# Mutating a minibinder against a peptidyl-prolyl isomerase

The target is a peptidyl-prolyl cis-trans isomerase from the bony fish group Euteleosteomorpha, an enzyme of the kind that interconverts the cis and trans forms of peptide bonds preceding proline. The site addressed here consists mostly of loops, with some helix and strand residues, and mixes positively charged side chains with polar and hydrophobic ones.

Target sequence: MLIHNKRNPMGEKEGHRRAGQELKTTCIENKLLTVVSCAVTPSLLRCNSELKVENVATTTNMGDEENLPSGWEKRMSRSSGKVYYFNHITNASQWERPVGDGRGEPEKVRCSHLLVKHNQSRRPSSWREQNITRSKDEALDLIQKYIEQIKSGEEKFESLASQFSDCSSAKNGGDLGVFGRGQMQKPFEDASFALKVGDMSGPVFTDSGVHIILRTG

The binder has 67 residues and meets the target with two helices and the loop between them.

Starting binder sequence: QIIIRIIIRILMRILDERRERRIREYRRMREYYENNGGDGDGYYFAPDDETPEDIMIMQIIMALKKQ

Co-folded model of the target and the binder:
């Protein structure tokens, strides 16, 4: 059994579990969400992976009918009251409405990744560490920290992958080269093919551990 | 310095070729099972499918990069 059906909503917490990236909006009129507004990106900026509090997978039917690209859904940030968008295939979040490019799915993609293994990984050993003891939750916390560092510009993806990835692709900034469908573990493949060039996933779980995936081609 | 960079390049190429070979083998096994009524889900390549030899080569690369 290589695939576990496990849903892991993006951490929302801004003042909570992730780097609190914030932009203020002073026009919150939605009475339904009078919660403390941490930060919201008005529109052209990517939302950090902050989801409010315990934003459960039981997302409400928050809005209008949606004509969103595959995997995307509209959600409401409890901390700010602003609408954002989440992709359940890549676990990516952003404030801007995603746009489809009208093209069909690519035949091949090029991706890089950063892998953090944990004690439940199918092989809890890597070039960095002979016996990996961190828990799955700790691995996810690390991945979310790295995502925040990359989104804030504090760190580059390739730099973090070279230093901290538990995969030997760290030798080249996490680059895995070009691949088509039918090659990689399914959750990894599905997330990779759902990204646009230049886009980064949220946490992606496989039997290997927790990944960040960056599509480079 | 130049010699070390050449060695690193060769080792990185070797790791890439070993990974590509494993990907082809997994594809062959998946096709075999699917053609024989099986479910090939167990034959997808994982990016961390590394042998002890791959790990050793990787550790050599990283040690050389520190020089």
């Amino acid at each position: 059994m290589l695939i576990h059906n496990k849903r892991n909503p993006m951490g929302e917490k801004e003042g909570h579990r992730r780097a609190g990236q914030e932009l203020k909006t002073t026009c919150i009129e939605n009475k339904l969400l009078t919660v403390v507004s941490c930060a919201v990106t008005p529109s052209l900026l990517r939302c950090n992976s902050e989801l409010k509090v315990e934003n459960v997978a039981t997302t409400t039917n928050m809005g209008d009918e949606e004509n969103l690209p595959s995997g995307w859904e509209k959600r409401m940030s409890r901390s700010s009251g602003k609408v954002y968008y989440f992709n359940h295939i890549t676990n990516a979040s952003q404030w801007e409405r995603p746009v489809g490019d009208g093209r069909g799915e690519p035949e091949k993609v090029r991706c890089s990744h950063l892998l953090v293994k944990h004690n439940q990984s199918r092989r809890p050993s890597s070039w960095r560490e002979q016996n990996i003891t961190r828990s799955k939750d700790e691995a996810l916390d690390l991945i979310q920290k790295y995502i925040e560092q990359i989104k804030s510009g504090e760190e580059k993806f390739e730099s973090l992958a070279s230093q901290f990835s538990d995969c030997s692709s760290a030798k080249n900034g996490g680059d895995l080269g070009v691949f088509g469908r039918g090659q990689m573990q399914k959750p990894f493949e599905d997330a990779s093919f759902a990204l646009k060039v230049g886009d980064m996933s949220g946490p992606v779980f496989t039997d290997s551990g927790v990944h960040i995936i960056l599509r480079t081609g | 310095q130049i010699i070390i960079r050449i060695i690193i390049r060769i080792l990185m190429r070797i790791l890439d070729e070993r990974r590509e070979r494993r990907i082809r083998e997994y594809r062959r096994m998946r096709e075999y099972y699917e053609n024989n009524g099986g479910d090939g889900d167990g034959y997808y390549f994982a990016p961390d499918d590394e042998t002890p030899e791959d790990i050793m080569i990787m550790q050599i690369i990283m040690a050389l990069k520190k020089q």

All structures and binding changes described here come from computation, and none has been checked by experiment. Each step applies mutations chosen by a script to the parent sequence, meaning the best design so far, and is judged against it.

1. What happens when R30P, D41K and A46L are made together? Binder R30, in the first helix, hydrogen-bonds to the backbone of target G182. In the binder loop, A46 rests against target Q185 and D41 has no lasting partner. The result is a predicted loss, and the variant cannot be placed reliably on the target. Proline gives up the arginine's hydrogen bond and tends to break helices, making it a plausible cause, but the mutations are not tested separately.

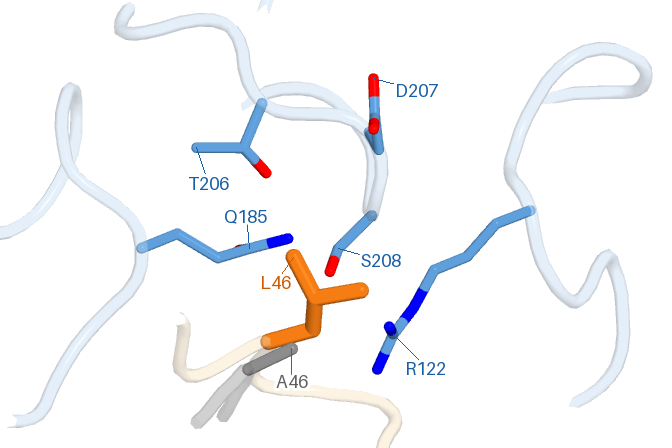
A46L, with the variant laid onto the earlier design's pose, showing the old side chain in gray, the new one in orange and target R122, Q185, T206, D207 and S208 in blue. These views use one predicted model apiece and draw its polar contacts as dashes; the text counts only contacts that most of the models share.

2. What does D49H do to a binder loop residue that forms a salt bridge with target R122? Predicted affinity is lower, and no dependable bound arrangement emerges. Histidine is mostly uncharged, so it is probably a poorer partner than aspartate for this positively charged stretch of the target.

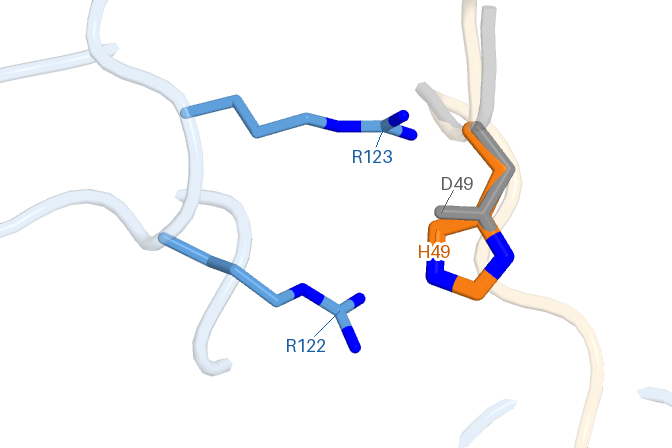
D49H beside target R122 and R123.

3. Binder R19, in the first helix, lies against target L176 and close to the like charge of target K171, so how does R19V fare? It is predicted to be neutral, and the parent sequence stays. Valine makes no steady contact. Binder M12 also loses its contact with target N172, and binder D49 its salt bridge to target R122. Relief from charge repulsion may be offset by these losses.

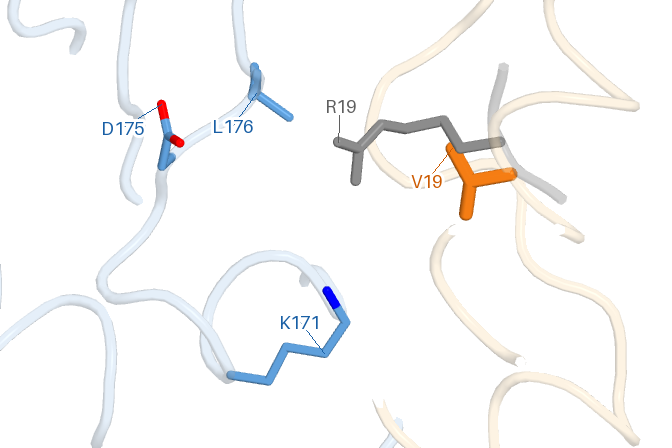
R19V near target K171, D175 and L176.

4. How does R19Y fare, replacing that same arginine beside target K171 and L176? It brings a large predicted gain, and this variant becomes the parent sequence. The tyrosine hydrogen-bonds to the backbone of target L176. Among other shifts in packing, binder F45 takes over from I23 against target Q183. Since valine also removes the charge and gains nothing, the likely advantage is that tyrosine ends the repulsion while still reaching the target.

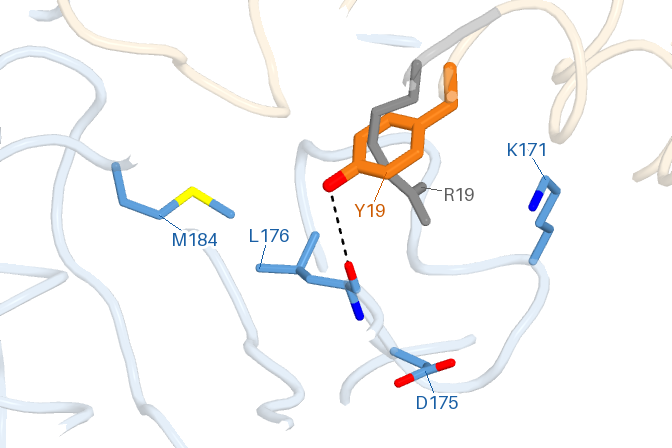
R19Y with target K171, D175, L176 and M184.

5. What follows from combining R27Y, R30E and E50Y? In the parent sequence, binder R27 hydrogen-bonds to target Q183, R30 to the backbone of target G182, and loop residue E50 to both the side chain and backbone of target S168. The combination is predicted to be strongly deleterious, with no reliable pose. Glutamate cannot donate a hydrogen bond as arginine does, and tyrosine may fit poorly where a carboxylate sat. Any of the changes could be responsible.

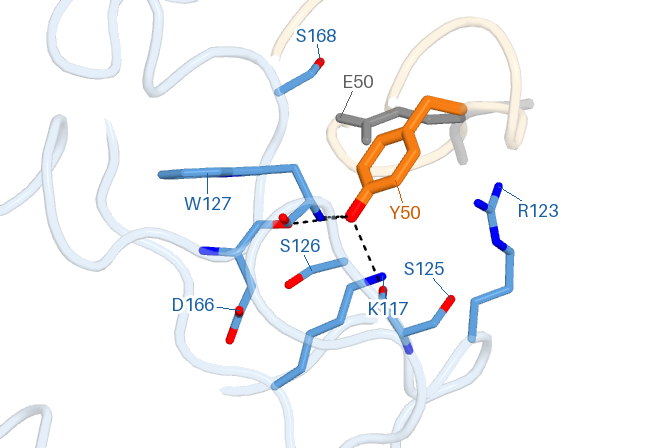
E50Y among target K117, R123, S125, S126, W127, D166 and S168.

6. What is the effect of Y19R, M29H and M62F? Binder Y19 bonds to the backbone of target L176, M29 in the first helix has no regular contact, and M62 in the second helix lies against target W127. Predicted affinity is much lower, and the binder's position becomes uncertain. Undoing the tyrosine gain of step 4 could account for this, so little can be concluded about the other two mutations.

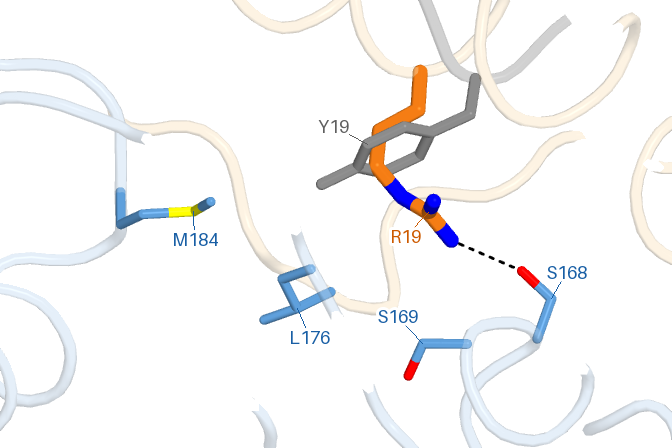
Y19R with target S168, S169, L176 and M184.

7. What about M29F, Y33L and P47V? Binder M29 and Y33, both in the first helix, do not steadily engage the target, while loop residue P47 sits against target L176 and M184. Predicted affinity is essentially unchanged, and the mutations are not kept. The new helix residues remain uninvolved, and valine keeps the proline's partners and adds target C167, suggesting that this patch accepts another small hydrophobic side chain. Binder D48 trades its contact with C167 for a salt bridge to target R122. Binder Y19 loses its hydrogen bond, so either the new contacts compensate or that bond is only part of the tyrosine's value.

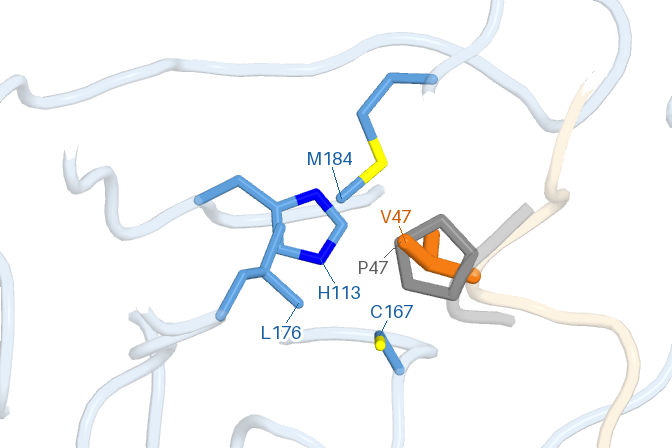
P47V with target H113, C167, L176 and M184.

8. Binder Y26, in the first helix, hydrogen-bonds to the backbone of target G182 and leans on target Q183, so what does Y26A do? The mutation is predicted to be deleterious. Alanine loses both interactions, and new contacts from binder Y19, I23 and F45 apparently do not make up the difference. A methyl group is probably too short to span the gap to this target loop.

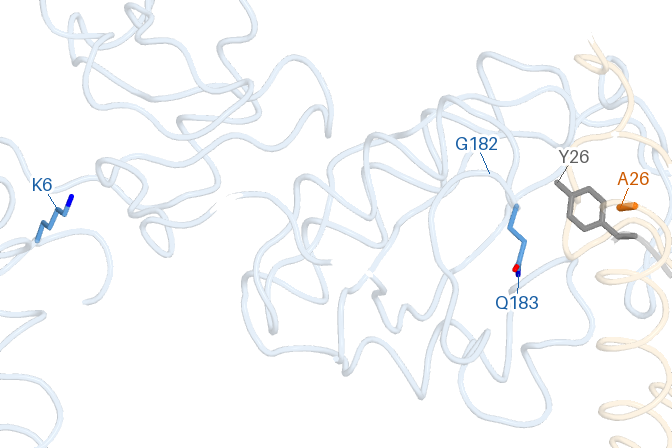
Y26A with target K6, G182 and Q183.

9. What happens with D16H, which replaces the first-helix aspartate that forms a salt bridge with target K171? A large predicted loss follows. Histidine finds no stable partner, although binder I23 and F45 pick up contacts elsewhere. Because this mutation is made alone, it is good evidence that the aspartate matters, most likely through its charge pairing with the lysine.

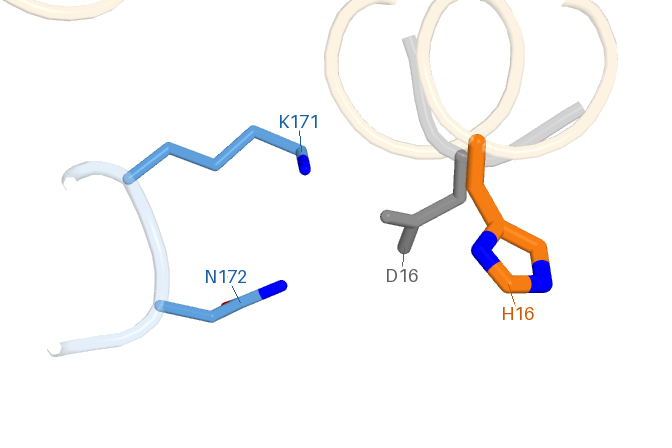
D16H beside target K171 and N172.

10. How does the binder respond to Y26E, at the tyrosine that touches target G182 and Q183? Predicted affinity is far lower. Like alanine, glutamate makes no sustained contact, while binder Y19, Y44 and F45 gain some. Both results suggest that the ring and its hydroxyl are useful here. Glutamate may do worse because its charge is costly to bring near backbone carbonyls, though the contacts do not explain the difference.

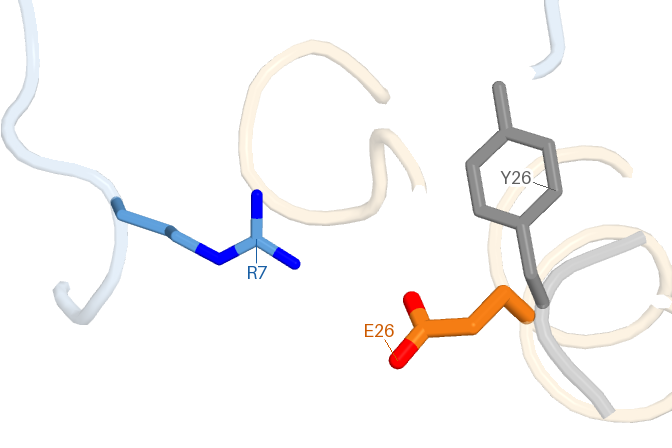
Y26E and target R7, with the old binder laid onto the new pose.

11. What does I55A do in the second helix, where the isoleucine covers target S126 and W127? It gives a predicted loss. Alanine still touches W127 but no longer reaches S126. The smaller side chain presumably buries less of this target loop.

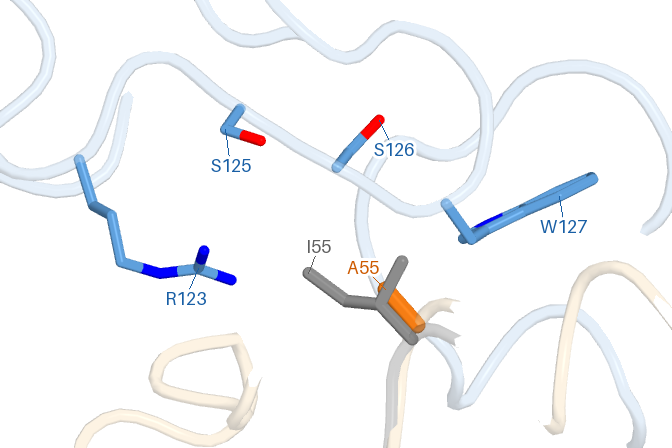
I55A near target R123, S125, S126 and W127.

12. Binder M62 also lies against target W127, so what comes of M62L? It is predicted to be strongly deleterious. Leucine still meets the tryptophan, but binder Q59 stops packing against it. Elsewhere, binder Y44 gains a contact with target K186, and binder E50 a salt bridge with target R123. These shifts do not readily explain so large an effect. One possibility is that flexible, unbranched methionine fits the indole ring in a way that branched leucine cannot.

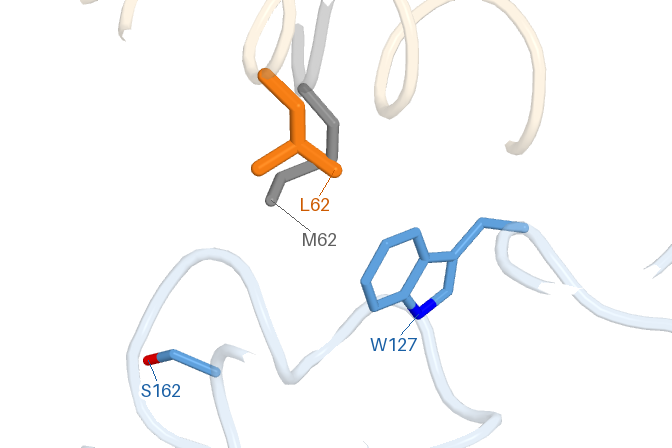
M62L with target W127 and S162.

13. What results from M29I, Y33F and I55H together? Of the original binder residues, only I55 consistently touches the target, at S126 and W127. The set is predicted to be neutral and is not carried forward. Histidine keeps both contacts and adds target S125, while positions 29 and 33 still make none. Taken with I55A, this suggests that position 55 needs enough bulk to cover the loop and can tolerate some polarity, although the histidine is not tested alone.

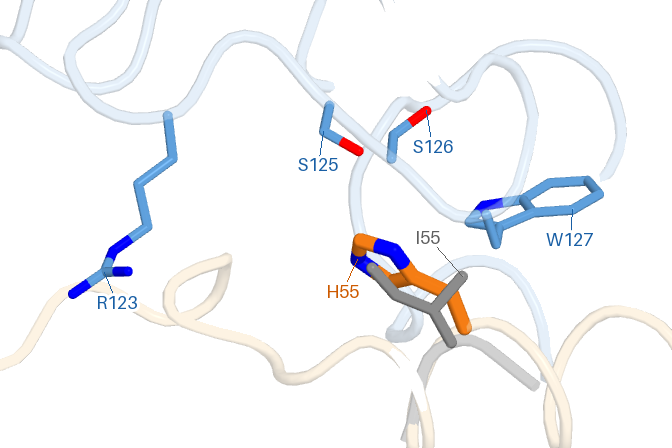
I55H near target R123, S125, S126 and W127.

14. How do D16Y, G42E and A46S act in combination? Binder D16 pairs with target K171, and in the binder loop G42 has no steady partner while A46 only grazes target Q185 and S208. The predicted loss is large. Serine hydrogen-bonds to target R122 and S208, and binder I61 now meets target K171, but neither Y16 nor E42 engages the target. As in step 9, the missing salt bridge is the likeliest cause, and the new hydrogen bonds do not rescue the variant.

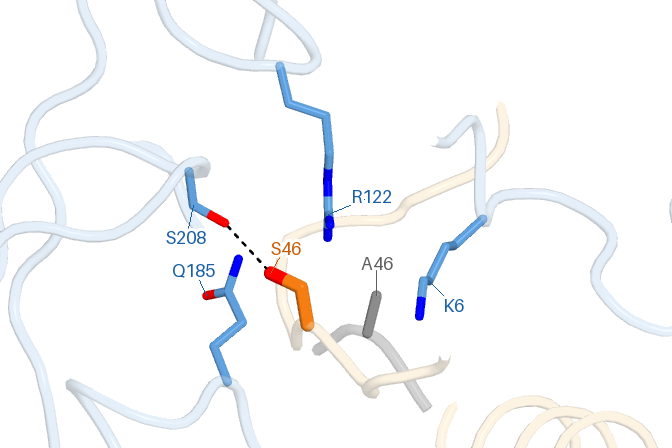
A46S with target K6, R122, Q185 and S208.

15. What do L15V, D16Y and R27K do to the first helix's interface? Binder L15 flanks target K171, D16 pairs with that lysine's charge, and R27 hydrogen-bonds to target Q183. Predicted affinity is much lower, and there is no trustworthy pose from which to read contacts. The result fits the other replacements of D16, though the shorter side chains at positions 15 and 27 may also contribute.

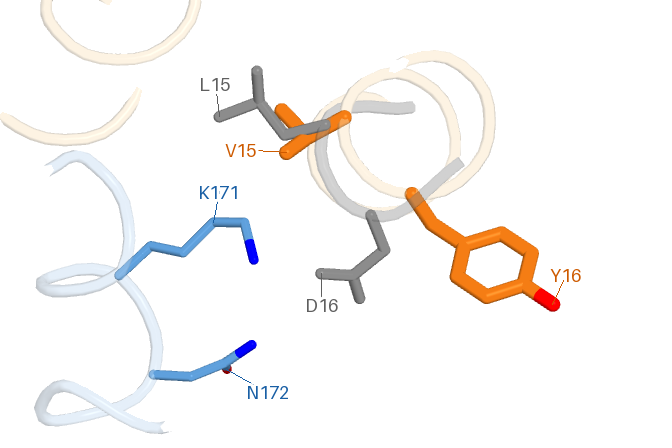
D16Y and L15V beside target K171 and N172, with the variant laid onto the earlier design's pose.

16. What happens with R27L, N36Q and A46R? Binder R27 hydrogen-bonds to target Q183, N36 in the first helix has no lasting contact, and A46 lightly brushes target Q185 and S208. The combination is predicted to be beneficial and becomes the parent sequence. Neither L27 nor Q36 holds a contact, but R46 forms a salt bridge with target D207 and lies along target Q185 and R122, despite the latter's like charge. The arginine's reach to D207 is the most plausible source of the gain, though no variant isolates it. The hydrogen bond from position 27 appears dispensable in this setting.

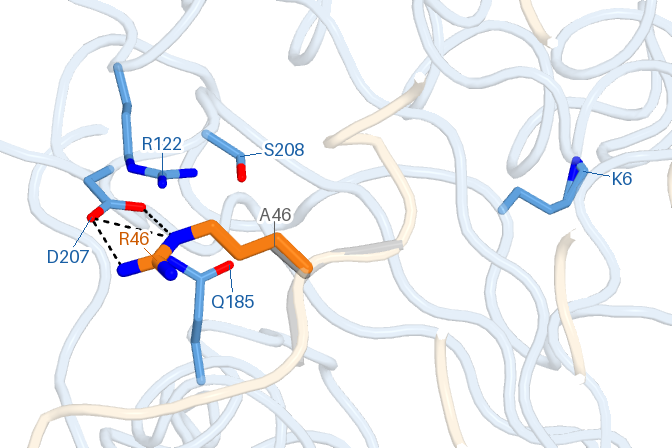
A46R with target K6, R122, Q185, D207 and S208.

The best design overall carries R19Y, R27L, N36Q and A46R. Its interface is modelled with confidence, and its predicted affinity is much higher than that of the starting binder.

Final binder sequence: QIIIRIIIRILMRILDERYERRIREYLRMREYYENQGGDGDGYYFRPDDETPEDIMIMQIIMALKKQ

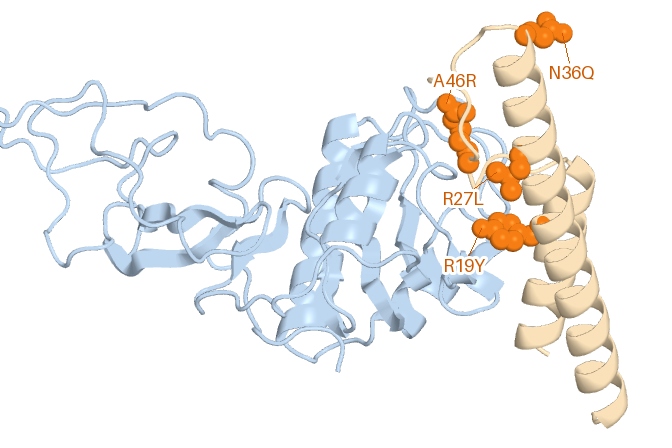
The whole final complex, with the target in pale blue, the binder in pale orange and the side chains that differ from the start as orange spheres.

On the binder's first helix, the predictions favor aspartate at position 16 to pair with target K171, which binder M12 and L15 also flank. They favor tyrosines at 19 and 26, long enough to hydrogen-bond to the target backbone at L176 and G182. In the binder loop, they favor keeping D49 near target R122, within an acidic run whose D48 and E50 meet target K117 and S168. On the weaker evidence of combined mutations, position 47 accepts proline or valine, and position 46 suits an arginine that reaches target D207. On the second helix, the surface around target W127 is best served by methionine at 62 and a side chain larger than alanine at 55.

The predictions argue against replacing binder D16 or D49 with uncharged rings, shrinking or acidifying Y26, returning arginine to position 19 beside target K171, and treating leucine as equivalent to M62. Binder R30 is prudent to keep, though it is only ever changed alongside other residues. Positions 29 and 33 make no steady contact with the target and appear to tolerate the hydrophobic replacements tried.